Client: How does a binder grip a greasy patch that has acidic side chains around its rim? That is the problem posed by my target, a coenzyme Q-binding protein COQ10 START domain-containing protein from Gammaproteobacteria.

The target sequence is: MRQVIYTQTVAAPAQIAFDKIADFKSFESHCQAVISVDVKEISPNESESAWLVHFHDGKMSWTERDIFDVKNLTIDFTQTDGDADVFEGRWTIEAVNESESKVSFDARFCMGIPTLADILEPIAESAIKQNVEQMLSELFATNDKAVA

The starting 86-residue minibinder is: SLKAELEATGEKAAAKLSGKDAKELRELHAKIMELFTKGEEQGDFSEMRQWMADNALPIFKVLKKVVDVAPEYLKKFIEAFQIVMQ

The two are predicted to dock like this:
């Protein structure tokens, strides 16, 4: 099982950063790599979501169950079906100060081909991390509205 | 040669699949043979390394379809990969 960890400080209060990440449908409009996201709310703190995402020149698709903890500012996801054998993890948002937050993505995956894992999964890990970095940059990008 | 073995095992692997799966494997295999041949001719595998870095997840997705039916192709792909990544 391979782990992907990415952490970035964003210029937003923790609740705002959490709300931006938790709005999965908005990834479709803000993130270049995200082709489509469909969200089905199950309860106020639980959703099923379906993702189609570019990873460099390829595409990956999956469905996941998402558990939102609005008190602790975490989102746990677990793949329920998709191109990987395992893809699951946690978003964590922690306040740094009143205007900045640390966003962490901590996930693990397995593509289900043990003989190829040692040679290709490190490369796949890098691709996933690059996508997460790009998505966070795009979600928290300063826009042209004079937001200072 | 490794190139000849990779070519032959890839063709055999594609023959064991049908429909969309066979098409996807043939496209992947053709790209692998193109880039590996170019790397050997030029003494430089940097183009193939970059392509593998850009396509690792799609490569997994396609090769997963042959893991049970063409393990010999996976073995030759791993041998080629090791040369490419040196």
């Amino acid at each position: 099982m391979r782990q992907v960890i990415y952490t970035q400080t964003v210029a937003a209060p923790a609740q705002i950063a959490f709300d931006k990440i938790a709005d999965f449908k908005s990834f479709e409009s803000h993130c270049q790599a995200v082709i489509s996201v469909d969200v089905k709310e199950i309860s106020p703190n639980e959703s099923e979501s379906a993702w189609l995402v570019h990873f460099h020149d390829g595409k990956m698709s999956w469905t996941e169950r998402d558990i939102f903890d609005v008190k602790n500012l975490t989102i746990d996801f677990t793949q329920t079906d998709g191109d990987a054998d395992v893809f699951e993890g946690r978003w964590t948002i922690e306040a740094v100060n009143e205007s900045e937050s640390k966003v962490s993505f901590d996930a693990r995956f397995c593509m289900g081909i043990p003989t190829l894992a040692d040679i290709l999964e490190p490369i796949a890990e890098s691709a996933i991390k690059q996508n997460v970095e790009q998505m966070l940059s795009e979600l928290f990008a300063t826009n042209d509205k004079a937001v200072a | 040669s490794l190139k000849a073995e990779l070519e032959a095992t890839g063709e055999k692997a594609a023959a064991k699949l049908s429909g969309k799966d066979a098409k996807e494997l043939r496209e992947l295999h053709a790209k692998i043979m193109e880039l590996f041949t170019k790397g050997e001719e030029q003494g430089d595998f940097s183009e193939m390394r970059q392509w593998m870095a850009d396509n690792a997840l799609p490569i997994f997705k396609v090769l997963k379809k042959v893991v049970d039916v063409a393990p010999e192709y996976l073995k030759k792909f791993i041998e080629a990969f090791q040369i490419v990544m040196q």

Consultant: The binder lays its third and fourth helices across that patch. Every structure and outcome here is a computational prediction, and none comes from an assay. Each mutant is compared with the current lead, initially your starting design.

Client: Any binding penalty from Asp54Asn with Phe81Tyr?

Consultant: None predicted, and no bonus either, so neither is kept. Asn54 retains the backbone hydrogen bond to target Asp57 and removes a like-charge pairing. Tyr81 bonds to the backbone of target Ile119 but gives up Leu120 and Ile123. The effects may cancel, or both may be small.

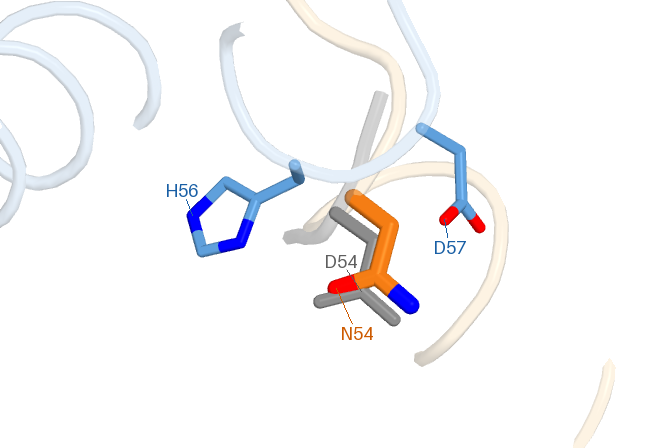
Asp54Asn, with the old side chain gray, the new one orange, and target His56 and Asp57 blue. Throughout, dashed lines are the polar contacts of just the one model drawn; the text goes by what most predictions agree on, which may be fewer bonds.

Client: Does Asn55Asp with Leu57Lys make this a weaker binder?

Consultant: Yes, far weaker in the prediction, with no reliable pose. Binder Asn55 only grazes the target, whereas Leu57 nestles among the target's Phe55, Met60, Met111 and Ala124. Putting a charge in that oily pocket is the likelier culprit.

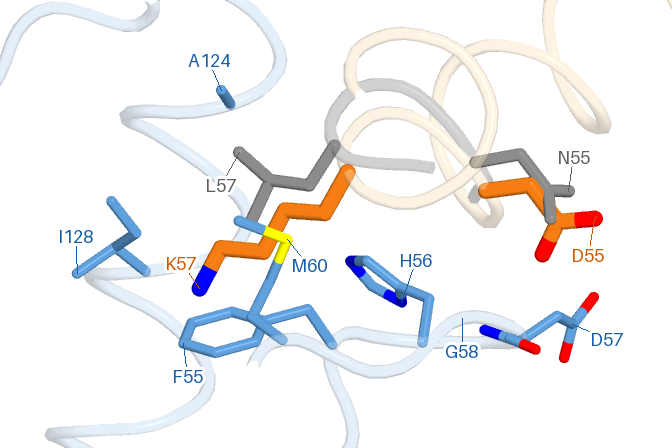
Leu57Lys and Asn55Asp, laid onto the earlier pose near target Phe55, Asp57, Met60 and Ala124.

Client: What does Ala53Ser with Leu57Met do to binding?

Consultant: It weakens predicted binding. Binder Ala53 just brushes target His56 and Ile123, while Leu57 occupies the pocket. The mutant's placement is uncertain, so contacts cannot tell us which swap is responsible.

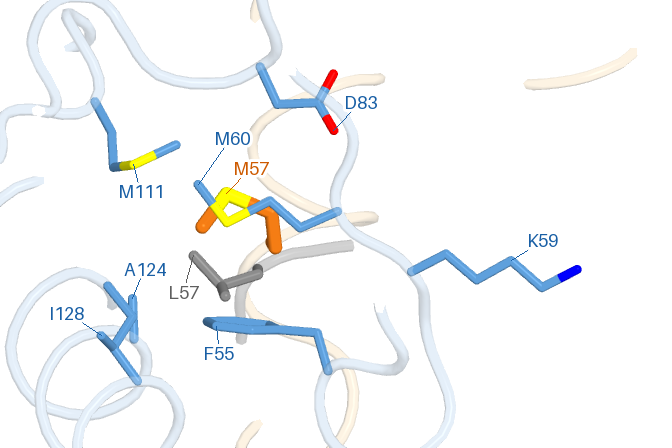
Leu57Met among target Phe55, Met60, Met111 and Ala124.

Client: Any penalty from Asn55His with Ile59Phe?

Consultant: Yes, a computed penalty. Both original residues are peripheral, Asn55 near target Asp57 and Gly58, and Ile59 near Leu120. Bulkier rings might crowd the interface, but without a dependable pose that is a guess.

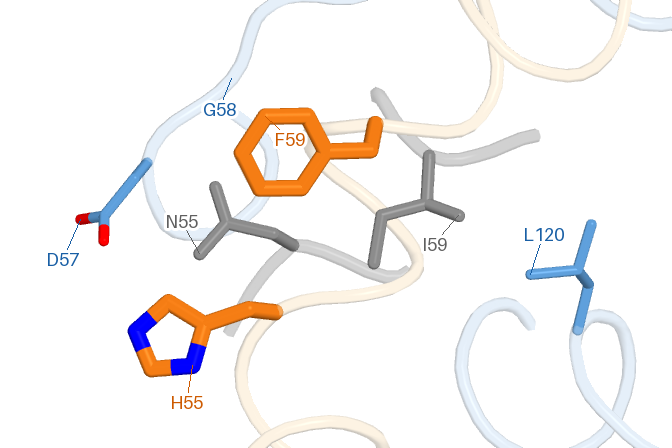
Asn55His and Ile59Phe near target Asp57, Gly58 and Leu120.

Client: Does Ala56Val weaken the binder?

Consultant: No, modelled binding is about the same, so the start remains the current lead. Valine keeps target Ile123 and trades Ala124 for Phe55 and Leu120, while its binder neighbours lose some packing.

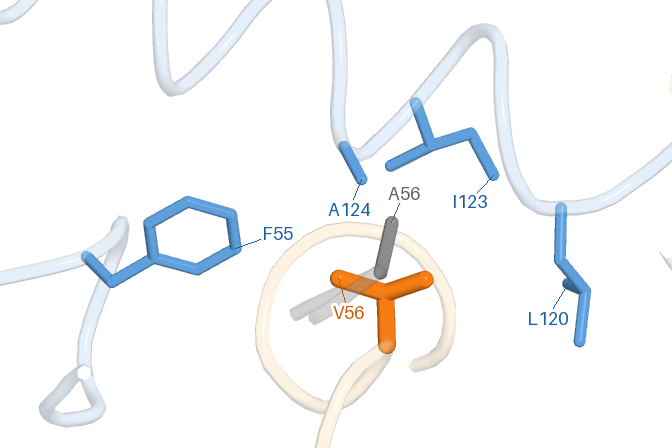
Ala56Val beside target Phe55, Leu120, Ile123 and Ala124.

Client: What does Phe60Ile do?

Consultant: It strengthens predicted binding, and this mutant becomes the current lead. From helix 3, phenylalanine touches target Met111, Ile113, Leu116, Leu120 and Glu121, while isoleucine keeps just Met111 and Leu120. The smaller side chain may let the helix sit more comfortably.

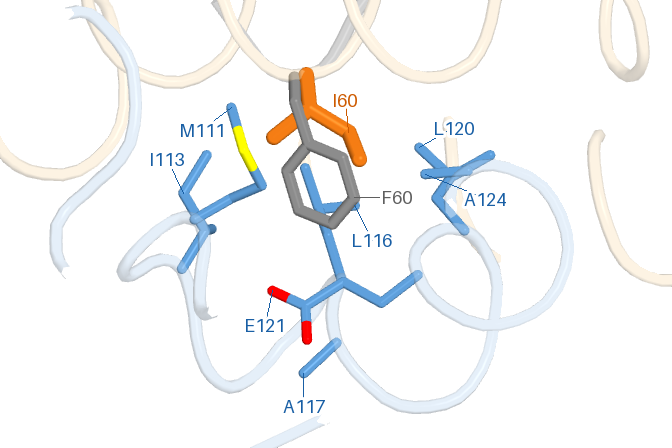
Phe60Ile facing target Met111, Ile113, Leu116 and Leu120.

Client: Any penalty from Pro58Asn?

Consultant: None expected, nor a bonus, so proline stays. It rests against target Phe55 and Gly58, whereas asparagine only skims Gly58. Some neighbouring contacts also disappear at no apparent cost.

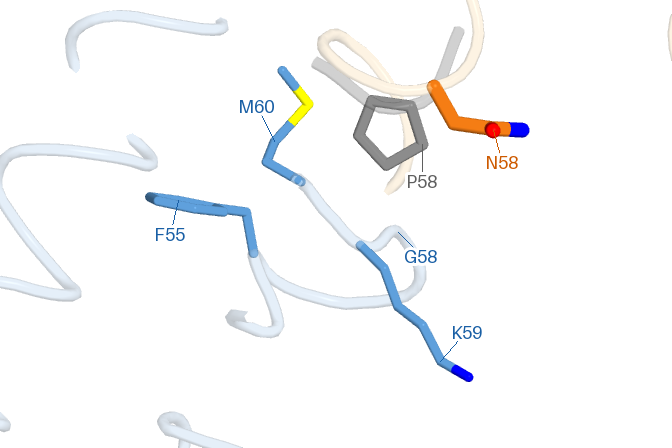
Pro58Asn near target Phe55 and Gly58.

Client: Does Ile78Lys make it a weaker binder?

Consultant: No, a stronger one by prediction, and Lys78 joins the current lead. On helix 4, isoleucine offers only packing against target Thr115, Leu116 and Ile119. Lysine still lies along Leu116 and Ile119, but adds a salt bridge to Asp118 and a hydrogen bond to the Thr115 backbone. A greasy stem with a charged tip seems to suit this boundary.

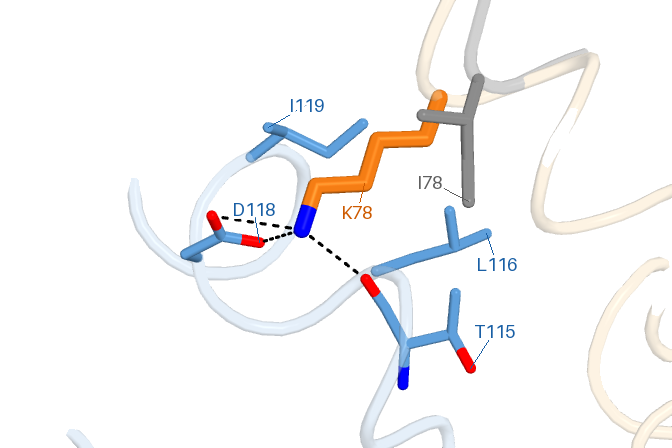
Ile78Lys beside target Thr115, Leu116, Asp118 and Ile119.

Client: What does Asp54Arg with Leu57Met do?

Consultant: It strengthens computed binding, and both swaps carry forward. Where Asp54 touches target His56, Arg54 forms a salt bridge and a backbone hydrogen bond with Asp57. Binder Met57 stays in the pocket, exchanging target Met111 for Ile128. Charge matching is a plausible reason, especially as methionine fares worse alongside Ala53Ser, but neither swap is isolated.

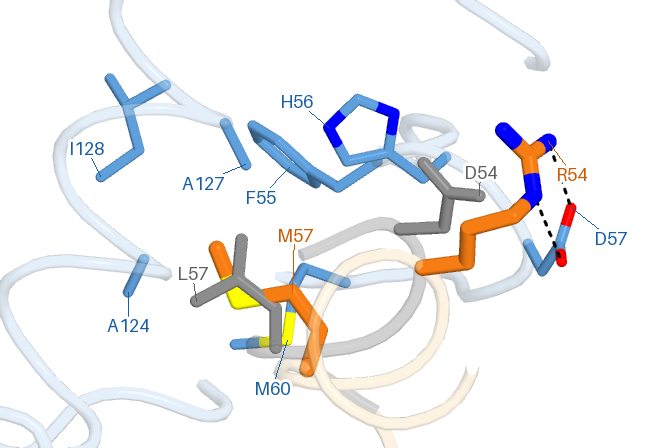
Asp54Arg and Leu57Met near target Phe55, Asp57, Met60 and Ile128.

Client: Any penalty from Ala56Gln with Lys78Asn?

Consultant: Yes, a large predicted one. Asn78 keeps only target Leu116, losing the Asp118 bridge and the Thr115 bond. Polar Gln56 hardly engages target Ile123, where alanine sits snugly. Both may contribute.

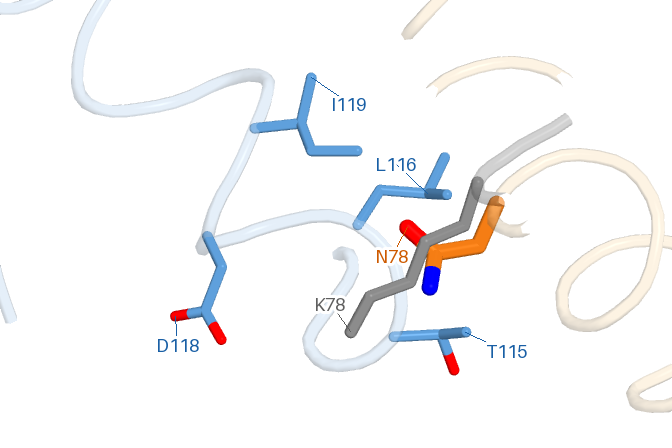
Lys78Asn beside target Thr115, Leu116, Asp118 and Ile119.

Client: Does Leu74Pro weaken the binder?

Consultant: Yes, it is modelled as weaker. Its contact shifts from target Thr115 to Leu116, and binder Met57 loses target Ala124 and Ile128. Proline lacks a backbone amide hydrogen and may disturb helix 4.

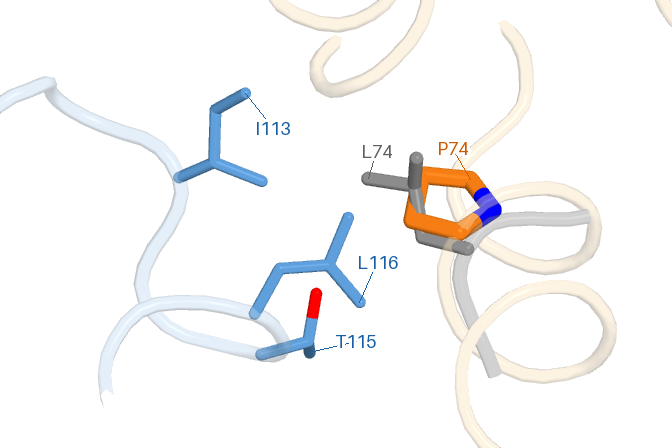
Leu74Pro near target Ile113, Thr115 and Leu116.

Client: What does Ile60Val do?

Consultant: It weakens expected binding. Valine holds target Met111 and Ile113 but no longer reaches Leu120. Since phenylalanine also trails isoleucine, this position appears to prefer an intermediate size.

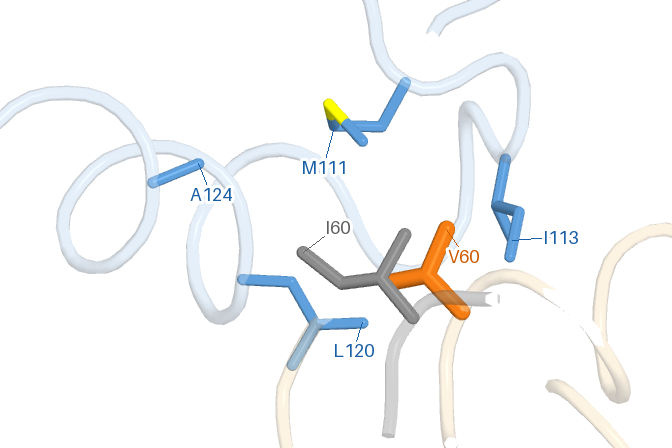
Ile60Val facing target Met111, Ile113 and Leu120.

Client: Any penalty from Ile59Leu with Ile60Tyr?

Consultant: Yes, a heavy one is predicted. Tyr60 bonds to the backbones of target Asp83 and Met111 but leaves Leu120, and binder Arg54 loses its salt bridge. Leu59 gives up only a glancing touch on target Leu120. I suspect the ring shifts helix 3, though the swaps are not separated.

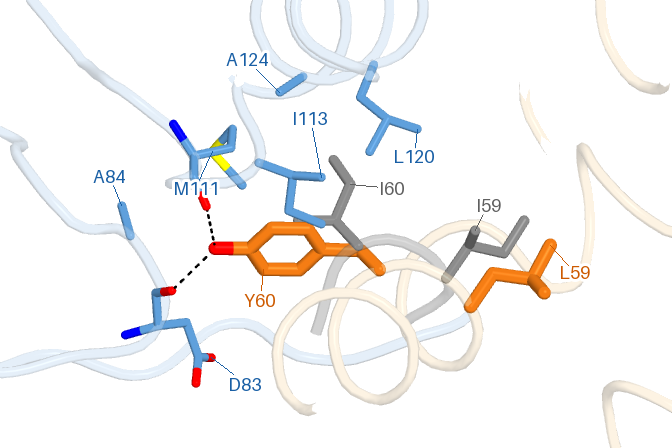
Ile60Tyr and Ile59Leu near target Asp83, Met111, Ile113 and Leu120.

Client: Does Phe81Pro make it a weaker binder?

Consultant: Yes, much weaker as computed. Phenylalanine covers target Ile119, Leu120 and Ile123, while proline makes no lasting contact. That probably uncovers greasy surface and may also distort helix 4.

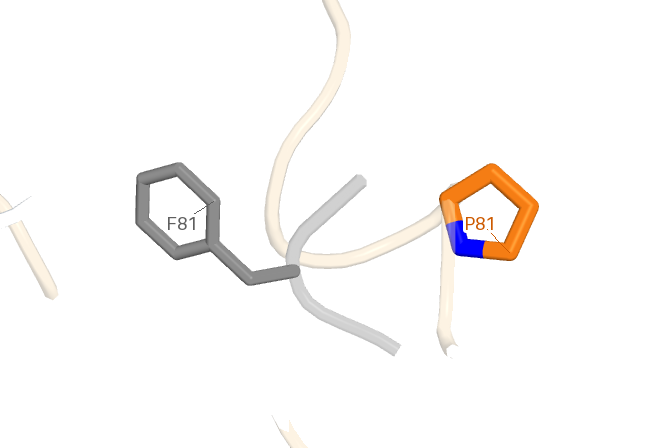
Phe81Pro, with the old binder laid onto the new pose and no target residue close enough to draw.

Client: What does Ala56Val with Pro58Asn do?

Consultant: It strengthens predicted binding, and both enter the current lead. Val56 adds target Ala124 to alanine's Ile123 contact, while Asn58 eases away from target Gly58. Binder Met57 regains target Met111, and binder Lys61 bonds to the backbone of target Lys59. Each swap alone is neutral in an earlier lead, so the gain may depend on their pairing or on the intervening changes.

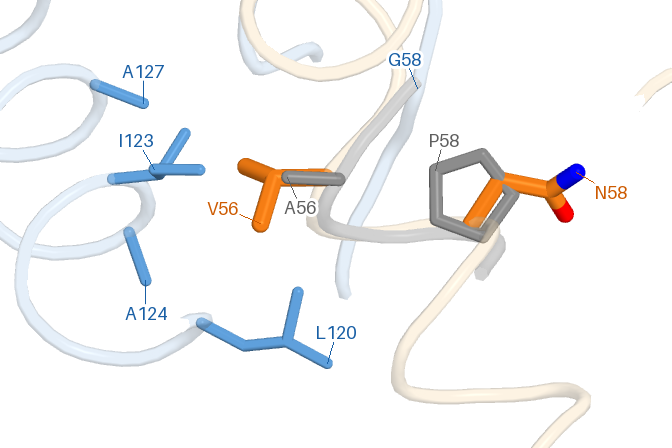
Ala56Val and Pro58Asn near target Gly58, Ile123 and Ala124.

Client: Any penalty from Leu74Tyr?

Consultant: Yes, a modelled penalty. Tyrosine leaves target Thr115 for Ile113 and Leu116, and binder Val67 loses its hold on Ile113. As with proline, giving up Thr115 may be part of the cost.

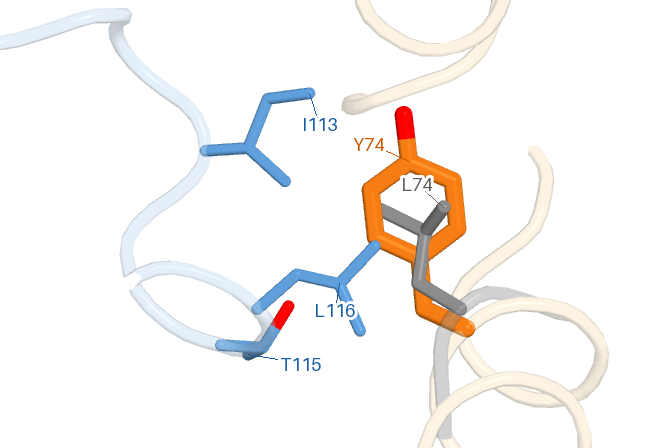
Leu74Tyr near target Ile113, Thr115 and Leu116.

Client: Does Asn58Glu with Lys78Leu weaken the binder?

Consultant: Yes, predicted binding falls. Leu78 preserves packing against target Leu116 and Ile119 but cannot replace lysine's bonds to Asp118 and Thr115. Glu58 loses only a faint contact with target Gly58, so position 78 is the likelier cause, although the added acid could matter.

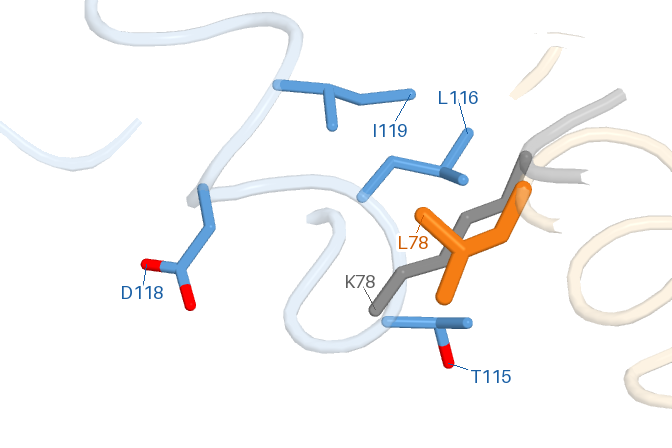
Lys78Leu beside target Thr115, Leu116, Asp118 and Ile119.

Client: What does Met57Asp with Lys78Asn do?

Consultant: It sharply weakens computed binding. Binder Asp57 abandons the oily pocket for target Gly58 and the Lys59 backbone, and Asn78 again loses the bridge to target Asp118. Both losses probably count.

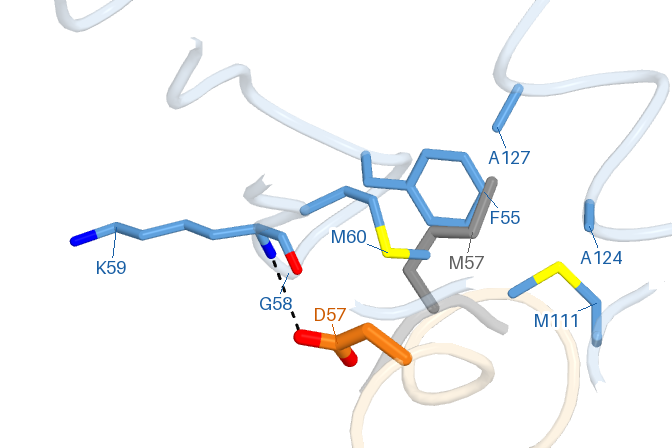
Met57Asp near target Phe55, Gly58, Lys59, Met60 and Met111.

Client: Which design comes out best overall?

Consultant: The one carrying Asp54Arg, Ala56Val, Leu57Met, Pro58Asn, Phe60Ile and Ile78Lys. It is predicted to bind far better than the start, with a confidently modelled interface.

Its sequence is: SLKAELEATGEKAAAKLSGKDAKELRELHAKIMELFTKGEEQGDFSEMRQWMARNVMNIIKVLKKVVDVAPEYLKKFKEAFQIVMQ

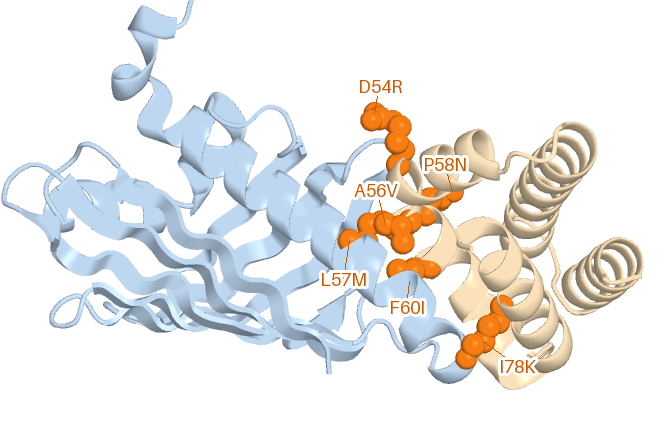
The final complex, with the target pale blue, the binder pale orange, and side chains that differ from the start as orange spheres.

Client: So what does this target want from a binder?

Consultant: The predictions favor a well-fitted hydrophobic centre. On helix 3, that means methionine or leucine at 57 in the pocket formed by target Phe55, Met60, Met111 and Ala124, isoleucine at 60 reaching target Leu120, and a small nonpolar residue at 56. The best design pairs valine there with asparagine at 58. On helix 4, they favor leucine at 74 against target Thr115 and an aromatic ring at 81 over target Ile119.

Around the rim they favor positive charges: binder Arg54 at target Asp57 and binder Lys78 at target Asp118. The binder's Lys61 and Lys64, never varied, meet target Asp83 and Asp85.

They disfavor proline at 74 or 81, tyrosine at 74, and valine or an aromatic ring at 60. On the evidence of paired swaps, they also disfavor a charge at 57 and the loss of lysine at 78.